The site on this 8-oxo-dGTP diphosphatase from Alphaproteobacteria posed a mixed chemical problem. Acidic side chains lay close to aromatic and aliphatic ones, much of the surface was loop, and a nanobody had to accommodate charge, nonpolar surface and backbone groups together. Both the complexes and the binding outcomes described here were computed, and none was measured.

Target sequence: MTDRRIVYVSAGVLMQPDRTLLVARRPAGKAMAGLWELPGGKIEVGETPEEALVRELREEIAVTVHPAKASPLTFASHAYDNFHLVMPVFLVRDWDGEPTPREGQELKFVAPGDLHDLDAPEADLPLFDFIRDFDKAGGFA

Starting nanobody sequence: DVQLQESGGGLVQAGGSLRLSCAASGSTFKDYTVGWWRQAPGKEREFVARISARGREKLADSVKGRFTISIDSAENTLALQMNRLKPEDTAVYYCFAGNIFEYWGQGTQVTVSS

Co-folded model of the target and the binder:
């Protein structure tokens, strides 16, 4: 029991009215360069998951979101050998500012049905499946 | 903590083959994105090959058709088979494994002589 710690990461589905969502491609020079992911990052001590997401969005893509506008959508839970990842995921439909890469990443909006064409980290794949299926069922309407 | 150790580097004549291996300790490669990067003297580190979560392999254009990447789950090792080596393949080759943390090996030298 004491050998496995939980690591918390917040992520956001920033969705436009046409139901495309923002994805970010890791910049060159990183181990996982070229992989696509949802914007977000680790939850720091003393932050709510919403506050962590809001901070990461400002830092990474220069977008301002009020925490109350980050609606719980789903979460990912993934067991690694030496830690467990828990990733709360929020739906965001309203933000200030134009998404602008602040960390050398590539940004684009993609349809949920196109997520499976992207190379992505292991932990994100079940999340992409959920997003595609949720959209097919009319969940984002 | 996860540690990665490369092996299999060395000196080889152009047209020859080498097989690099990367062993992980402290964790398995399960659910990691894993792969190889290389760095020639005086140049930036460049991507060589990776295997992503659903087994999607990607190789740099410069090595397609010559290099093969694979995982041996029983031995918990990542391999890079390098065939038809060229002098421009000379570099230090680094193993990497990533999830929300990124892990790198110390590198193994590959030298291809004409």
């Amino acid at each position: 029991m004491t050998d496995r710690r939980i690591v918390y990461v917040s992520a956001g589905v920033l969705m436009q009215p046409d139901r495309t969502l923002l994805v970010a491609r890791r910049p060159a020079g990183k181990a996982m360069a070229g992989l696509w992911e949802l914007p977000g990052g680790k939850i720091e001590v003393g932050e709510t998951p919403e506050e962590a997401l809001v901070r990461e969005l400002r830092e990474e893509i220069a977008v301002t979101v009020h925490p109350a506008k980050a609606s719980p959508l789903t979460f990912a839970s993934h067991a690694y050998d030496n830690f467990h990842l828990v990733m709360p995921v929020f739906l965001v439909r309203d933000w200030d500012g134009e998404p602008t890469p602040r960390e050398g990443q590539e940004l684009k909006f993609v349809a949920p049905g196109d997520l499976h064409d992207l190379d992505a980290p292991e932990a994100d794949l079940p999340l992409f499946d959920f997003i595609r299926d949720f959209d097919k069922a009319g969940g984002f309407a | 903590d996860v540690q990665l150790q490369e092996s299999g580097g060395g000196l080889v004549q152009a047209g020859g083959s080498l097989r690099l291996s990367c062993a992980a300790s402290g964790s398995t490669f399960k659910d990691y994105t894993v792969g190889w990067w290389r760095q020639a003297p005086g140049k930036e580190r460049e991507f060589v090959a990776r295997i992503s979560a659903r087994g999607r392999e990607k190789l740099a254009d410069s090595v397609k058709g010559r290099f093969t990447i694979s995982i041996d789950s029983a031995e918990n090792t990542l391999a890079l088979q390098m065939n038809r080596l060229k002098p421009e393949d000379t570099a230090v080759y680094y193993c990497f494994a990533g999830n929300i943390f990124e892990y790198w090996g110390q590198g193994t030298q590959v030298t291809v002589s004409s």

Residues are numbered sequentially along each chain, not by an antibody scheme. Every swap was made in the nanobody, and each candidate was built on and compared with the best design so far.

## Candidate 1: Phe96Leu

Phe96Leu left predicted binding about the same. The phenylalanine, at the base of CDR3, had rested against target Ala31. The leucine variant could not be placed with confidence, so its contacts offered no explanation, and the starting design was retained.

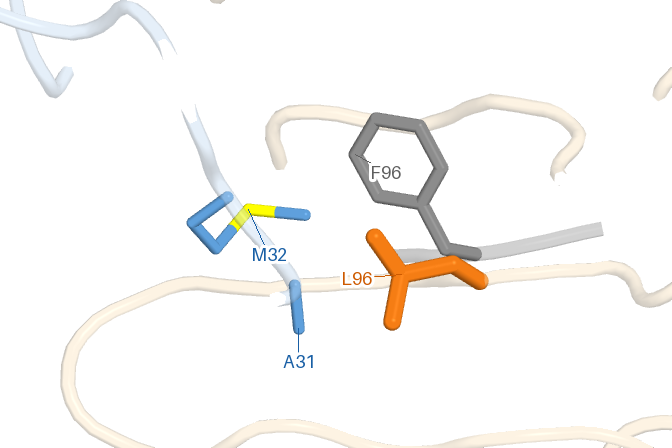
Phe96Leu near target Ala31 and Met32, with the old side chain in gray, the new one in orange and target residues in blue. Each close-up shows one of several predicted models, with close polar atoms joined by dashes; a bond that most other predictions lack is treated as absent in the text.

## Candidate 2: Phe101Leu

Predicted binding was weaker with Phe101Leu, and the swap was dropped. In CDR3, Phe101 had lain against target Val7 and Phe83. No reliable pose emerged for leucine, but a smaller, nonaromatic side chain may have covered this hydrophobic patch less well.

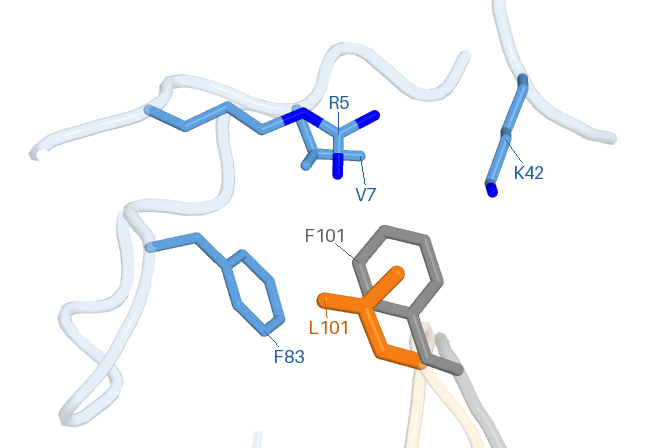
Phe101Leu beside target Arg5, Val7, Lys42 and Phe83.

## Candidate 3: Tyr32Glu

Tyr32Glu ranked level with the starting design and was not kept. This CDR1 tyrosine had only grazed target Tyr80 and Asn82, and glutamate grazed Tyr80 alone. Elsewhere, binder Arg54 gained a salt bridge to target Glu122, while binder Ser27 lost its hydrogen bond to target Asp81. These shifts may have offset each other.

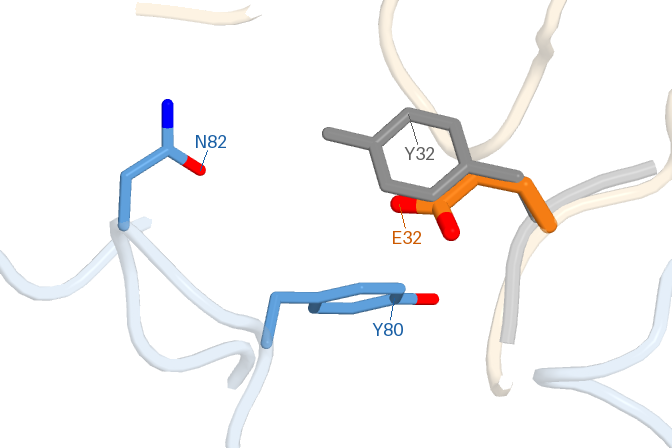
Tyr32Glu near target Tyr80 and Asn82.

## Candidate 4: Gly26Asn/Asn99Asp

Gly26Asn/Asn99Asp was computed to be unfavorable and was discarded. Gly26 in CDR1 had made no lasting contact, whereas Asn99 in CDR3 had packed against target Tyr80 and Phe83. A negative charge beside those rings could have been costly, but the pose was uncertain and neither swap was tested alone.

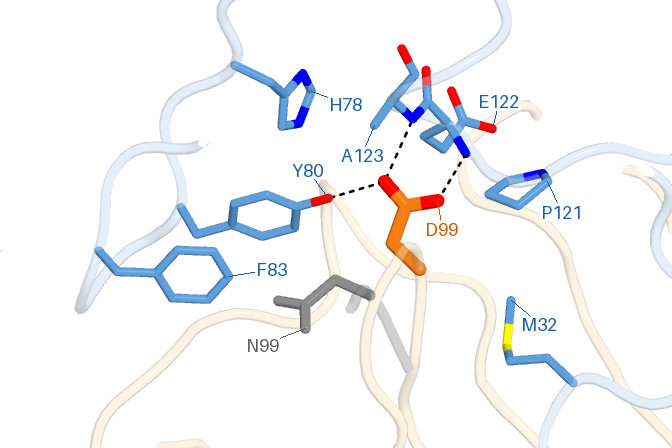
Asn99Asp with surrounding target residues, including Tyr80, Phe83 and Glu122.

## Candidate 5: Ala53Gly

Ala53Gly made predicted binding much stronger and gave a new best design. The CDR2 alanine had touched target Glu122, whereas glycine formed a backbone-to-backbone hydrogen bond with target Ala120. Binder Arg54 added a backbone hydrogen bond to Glu122, and binder Ser52 and Tyr32 settled against target Leu35 and Tyr80, respectively, although Ser27 lost its bond to Asp81. Removing the methyl group probably let the loop sit closer to the target backbone.

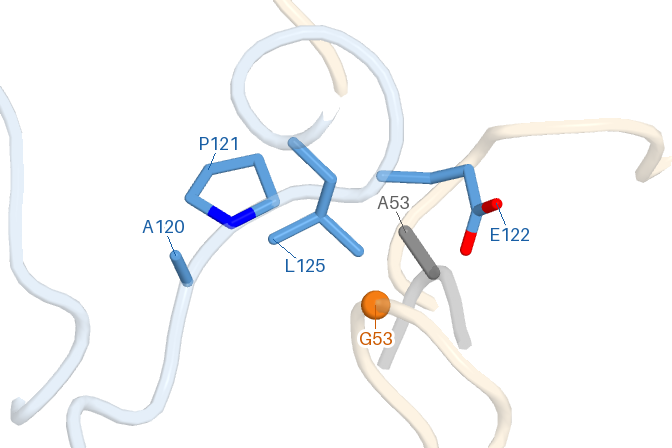
Ala53Gly beside target Ala120, Pro121, Glu122 and Leu125.

## Candidate 6: Arg56Tyr

With Arg56Tyr, the design ranked lower, so arginine stayed. This CDR2 residue had hydrogen-bonded to the backbone of target His116, Asp117 and Leu118 and packed against Asp119. Tyrosine kept only the packing. A single hydroxyl apparently could not replace a guanidinium group, which can donate to several carbonyls at once.

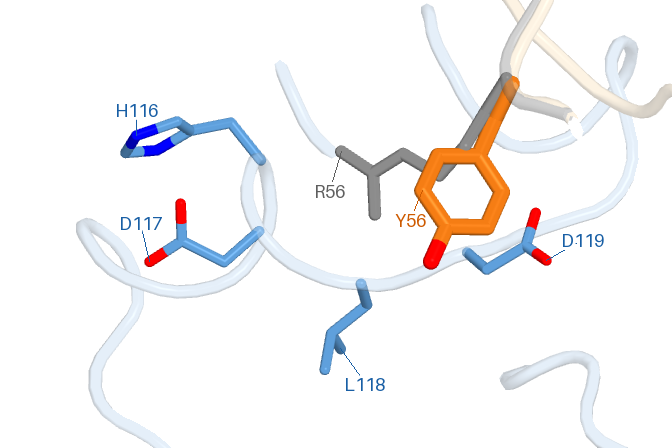
Arg56Tyr beside target His116, Asp117, Leu118 and Asp119.

## Candidate 7: Asp31Asn/Gly53Tyr

Asp31Asn/Gly53Tyr was predicted to destabilize the complex severely and was rejected. Asp31 in CDR1 had hydrogen-bonded to target His78 while lying near the like-charged Glu122, and Gly53 had bonded to the backbone of target Ala120. The variant had no dependable pose. Crowding by tyrosine was plausible, but its effect could not be separated from that of the asparagine.

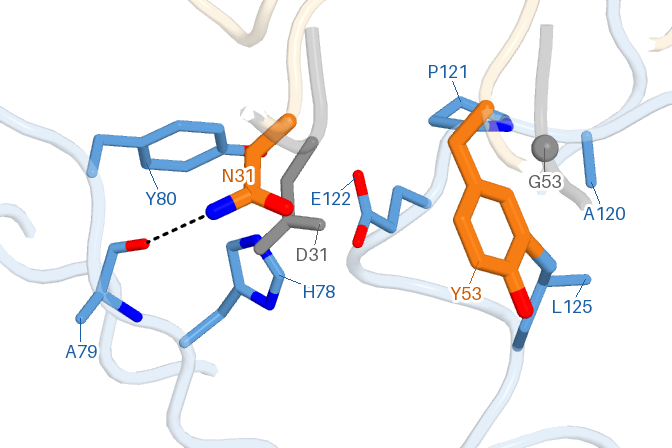
Asp31Asn/Gly53Tyr among target residues including His78, Tyr80, Ala120 and Glu122.

## Candidate 8: Gly53Asn

Gly53Asn ranked far lower and was set aside. Glycine had supplied the backbone bond to target Ala120, and the asparagine variant could not be confidently positioned. Together with the alanine and tyrosine results, this suggested that the close approach of CDR2 left little room for a side chain here.

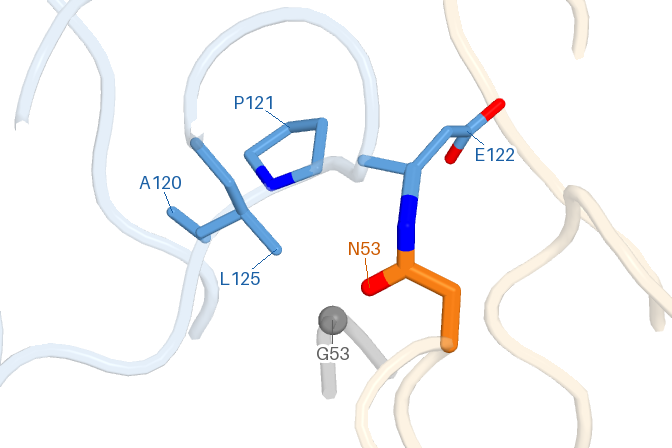
Gly53Asn beside target Ala120, Pro121, Glu122 and Leu125.

## Candidate 9: Asp31Lys

Asp31Lys had little effect on predicted binding and was not adopted. Lysine gave up the hydrogen bond to target His78 and the like-charge pairing with Glu122, instead bonding to the backbone of Ala79 and packing against Tyr80. Hydrogen bonds to target Asp81 passed from binder Thr28 to Ser27. CDR1 seemed to have exchanged one arrangement for a comparable one.

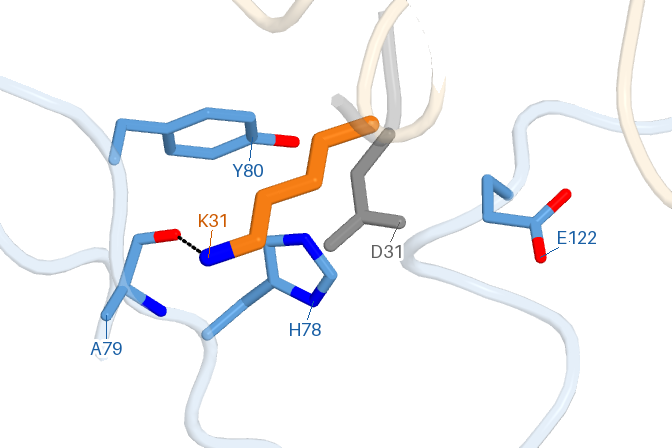
Asp31Lys near target His78, Ala79, Tyr80 and Glu122.

## Candidate 10: Gly98Ala

Gly98Ala was predicted to stabilize the complex and joined Ala53Gly in the best design so far. The CDR3 glycine had scarcely reached target Met32, whereas alanine packed against it, probably filling a small nonpolar gap. Binder Glu102 also gained a hydrogen bond to the backbone of target Ala31, and the packing of framework Trp37 shifted from target Lys30 and Ala31 to Ala33.

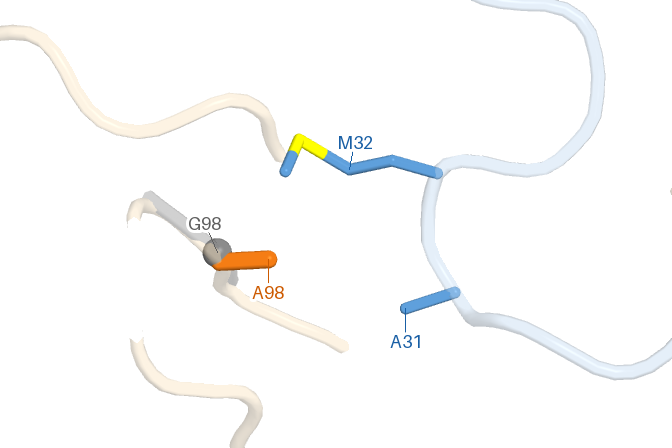
Gly98Ala beside target Ala31 and Met32.

## Candidate 11: Thr28His/Thr33Ile

Predicted binding was much weaker for the CDR1 pair Thr28His/Thr33Ile, which was dropped. His28 kept the backbone hydrogen bond to target Asp81 but lost threonine's side-chain bond and packing. Ile33 still touched target Met32 but traded Leu35 for Pro121. The bond between binder Gly53 and target Ala120 also disappeared. Added bulk may have displaced CDR2, though neither swap could be singled out.

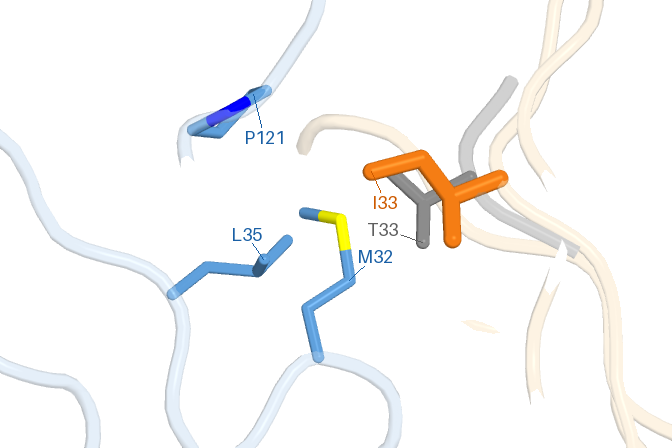
Thr33Ile near target Met32, Leu35 and Pro121.

## Candidate 12: Phe96Tyr

Phe96Tyr was computed to be roughly neutral, and phenylalanine remained. Tyrosine preserved the packing against target Ala31 and added a hydrogen bond to its backbone, but binder Trp37 lost its own bond to that backbone. One hydrogen bond appeared simply to replace another.

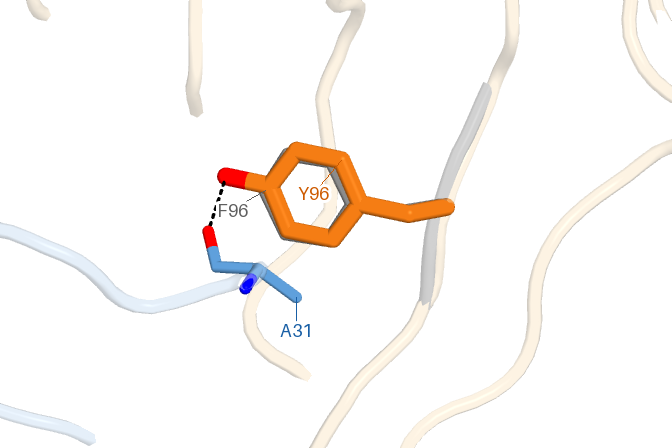
Phe96Tyr beside target Ala31.

## Candidate 13: Phe101Arg

Phe101Arg was computed to be highly unfavorable and was discarded. Phenylalanine had packed against target Arg5, Val7 and Phe83. Arginine retained only the Phe83 contact and brought its positive charge near Arg5, while binder Asp31 lost its hold on target His78. Repulsion probably compounded the loss of packing. As with leucine, the result pointed to a preference for the uncharged aromatic ring.

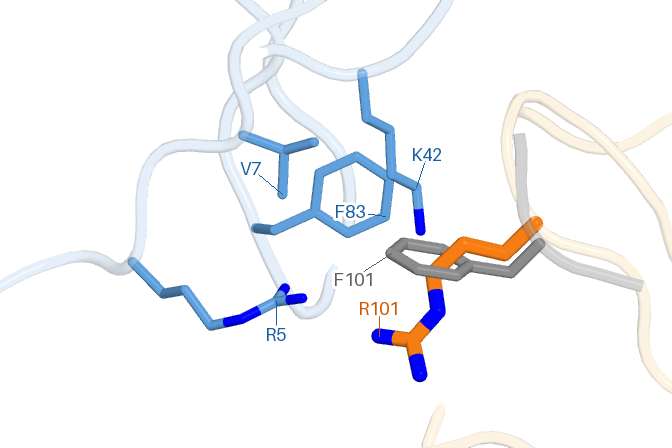
Phe101Arg beside target Arg5, Val7, Lys42 and Phe83.

## Candidate 14: Asp31Lys/Asn99Ser

Predicted binding barely moved with Asp31Lys/Asn99Ser, and the pair was not retained. Lys31 kept the packing against target Tyr80 but lost the contacts with His78 and Glu122. Ser99 gave up target Phe83 and gained a hydrogen bond to Tyr80. Since Asp31Lys alone had been neutral in an earlier background, serine seemed tolerable at position 99.

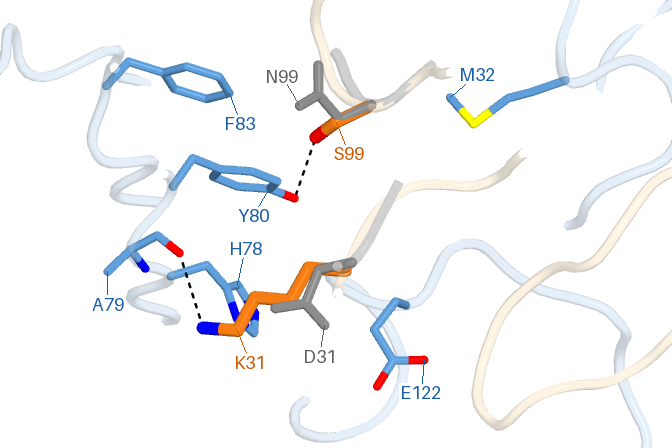
Asp31Lys/Asn99Ser among target residues including His78, Tyr80, Phe83 and Glu122.

## Candidate 15: Arg54Gly/Asn99Ser

Arg54Gly/Asn99Ser ranked higher, and both swaps were carried forward. In CDR2, Gly54 kept the backbone hydrogen bond to target Glu122 but surrendered arginine's packing against Leu125 and salt bridge with Asp129. Ser99 touched target Tyr80 but no longer Phe83. Elsewhere, binder Tyr32 and Tyr103 gained hydrogen bonds to target Asn82, and binder Ile100 exchanged target Val7 for Lys42. The smaller residues may have let the loops settle better, but neither swap could be credited alone.

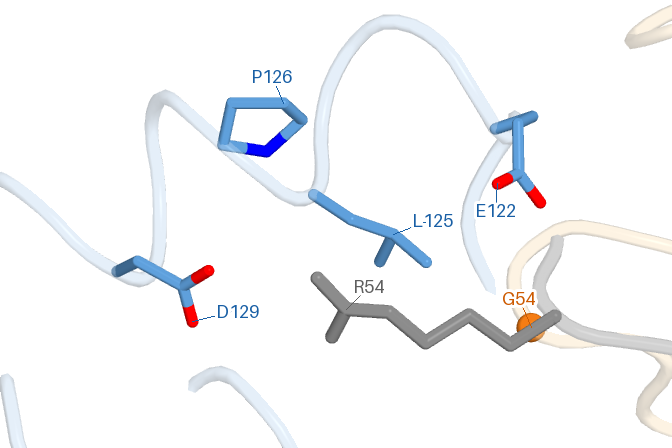
Arg54Gly near target Glu122, Leu125, Pro126 and Asp129.

## Candidate 16: Arg56Tyr

In this background, Arg56Tyr ranked far lower and was rejected. Arginine had formed a salt bridge with target Asp119 as well as hydrogen bonds to the backbone of His116 and Asp117. Tyrosine again merely packed against Asp119. Losing the charge pair may explain why the penalty was larger than before.

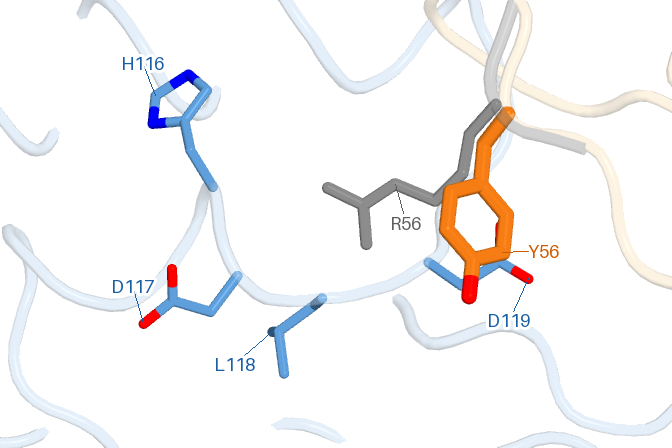
Arg56Tyr near target His116, Asp117, Leu118 and Asp119.

## Candidate 17: Thr28Glu/Arg56Asn

Thr28Glu/Arg56Asn greatly weakened predicted binding and was not kept. Glu28 preserved the backbone bond to target Asp81 but lost the side-chain bond and placed one carboxylate near another. Asn56 made no persistent contact, forfeiting arginine's hydrogen bonds and its salt bridge with target Asp119. Either change could have contributed, and the loss at position 56 agreed with both tyrosine results.

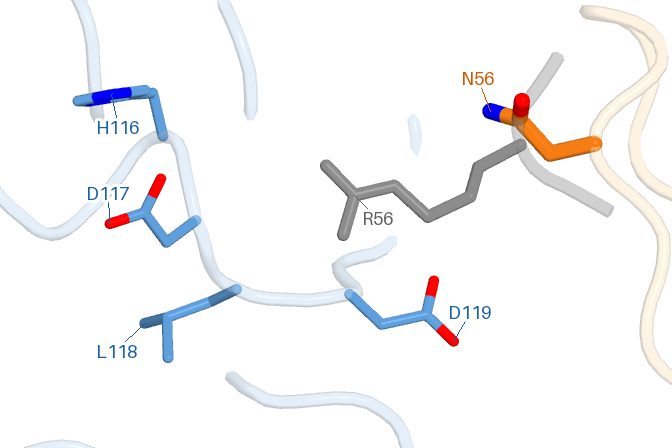
Arg56Asn near target His116, Asp117, Leu118 and Asp119.

## Candidate 18: Tyr103Phe

Tyr103Phe ranked about the same and was not adopted. Without its hydroxyl, this CDR3 residue lost its hydrogen bond to target Asn82 and had no steady contact. Binder Tyr32 also let go of Asn82, while the backbone of binder Gly26 bonded to it instead. The partners of Asn82 thus appeared interchangeable.

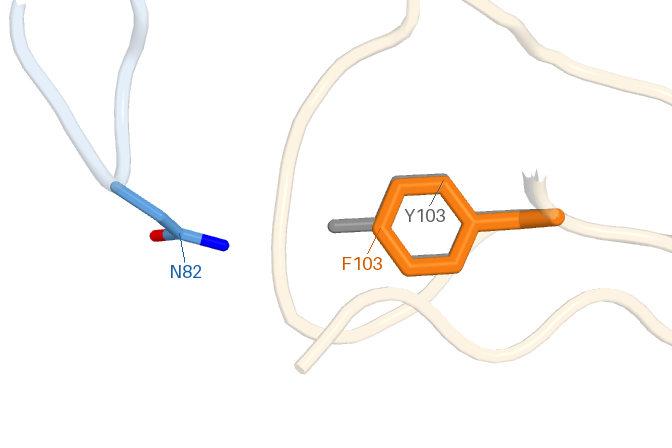
Tyr103Phe beside target Asn82.

## What the target favored

The best design overall was candidate 15, which carried Ala53Gly, Arg54Gly, Gly98Ala and Asn99Ser. It ranked far higher than the starting nanobody, and its modelled interface was moderately confident.

Final nanobody sequence: DVQLQESGGGLVQAGGSLRLSCAASGSTFKDYTVGWWRQAPGKEREFVARISGGGREKLADSVKGRFTISIDSAENTLALQMNRLKPEDTAVYYCFAASIFEYWGQGTQVTVSS

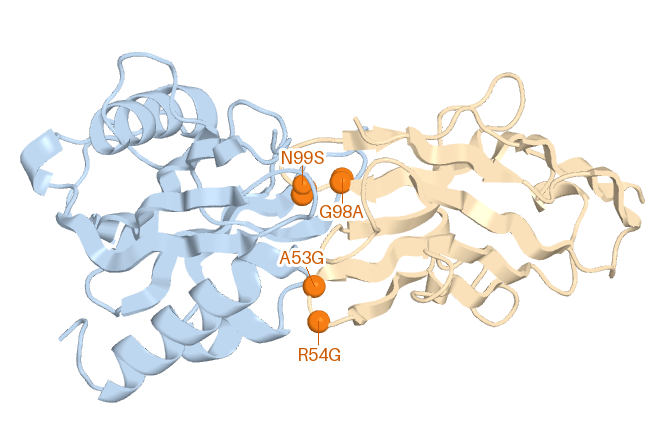
The final complex, with the target in pale blue, the binder in pale orange and side chains that differ from the start as orange spheres.

The predictions favored a compact CDR2, with glycine at binder position 53 bonding to the backbone of target Ala120, and arginine at 56 engaging target Asp119 and the neighboring backbone. In CDR3, they favored alanine at 98 against target Met32 and phenylalanine at 101 over target Val7 and Phe83. Glycine at 54 and serine at 99 were favored as a pair. The threonines at 28 and 33, facing target Asp81 and the Met32/Leu35 surface, were best retained, although they were only replaced in double swaps. Binder positions 31, 32, 96 and 103 tolerated the single swaps tried.

The predictions argued against a side chain at 53, against replacing Arg56 with a neutral residue, and against leucine or arginine at 101. More tentatively, they disfavored acidic residues at 28 and 99, next to the target's Asp81 and its aromatic pair Tyr80 and Phe83.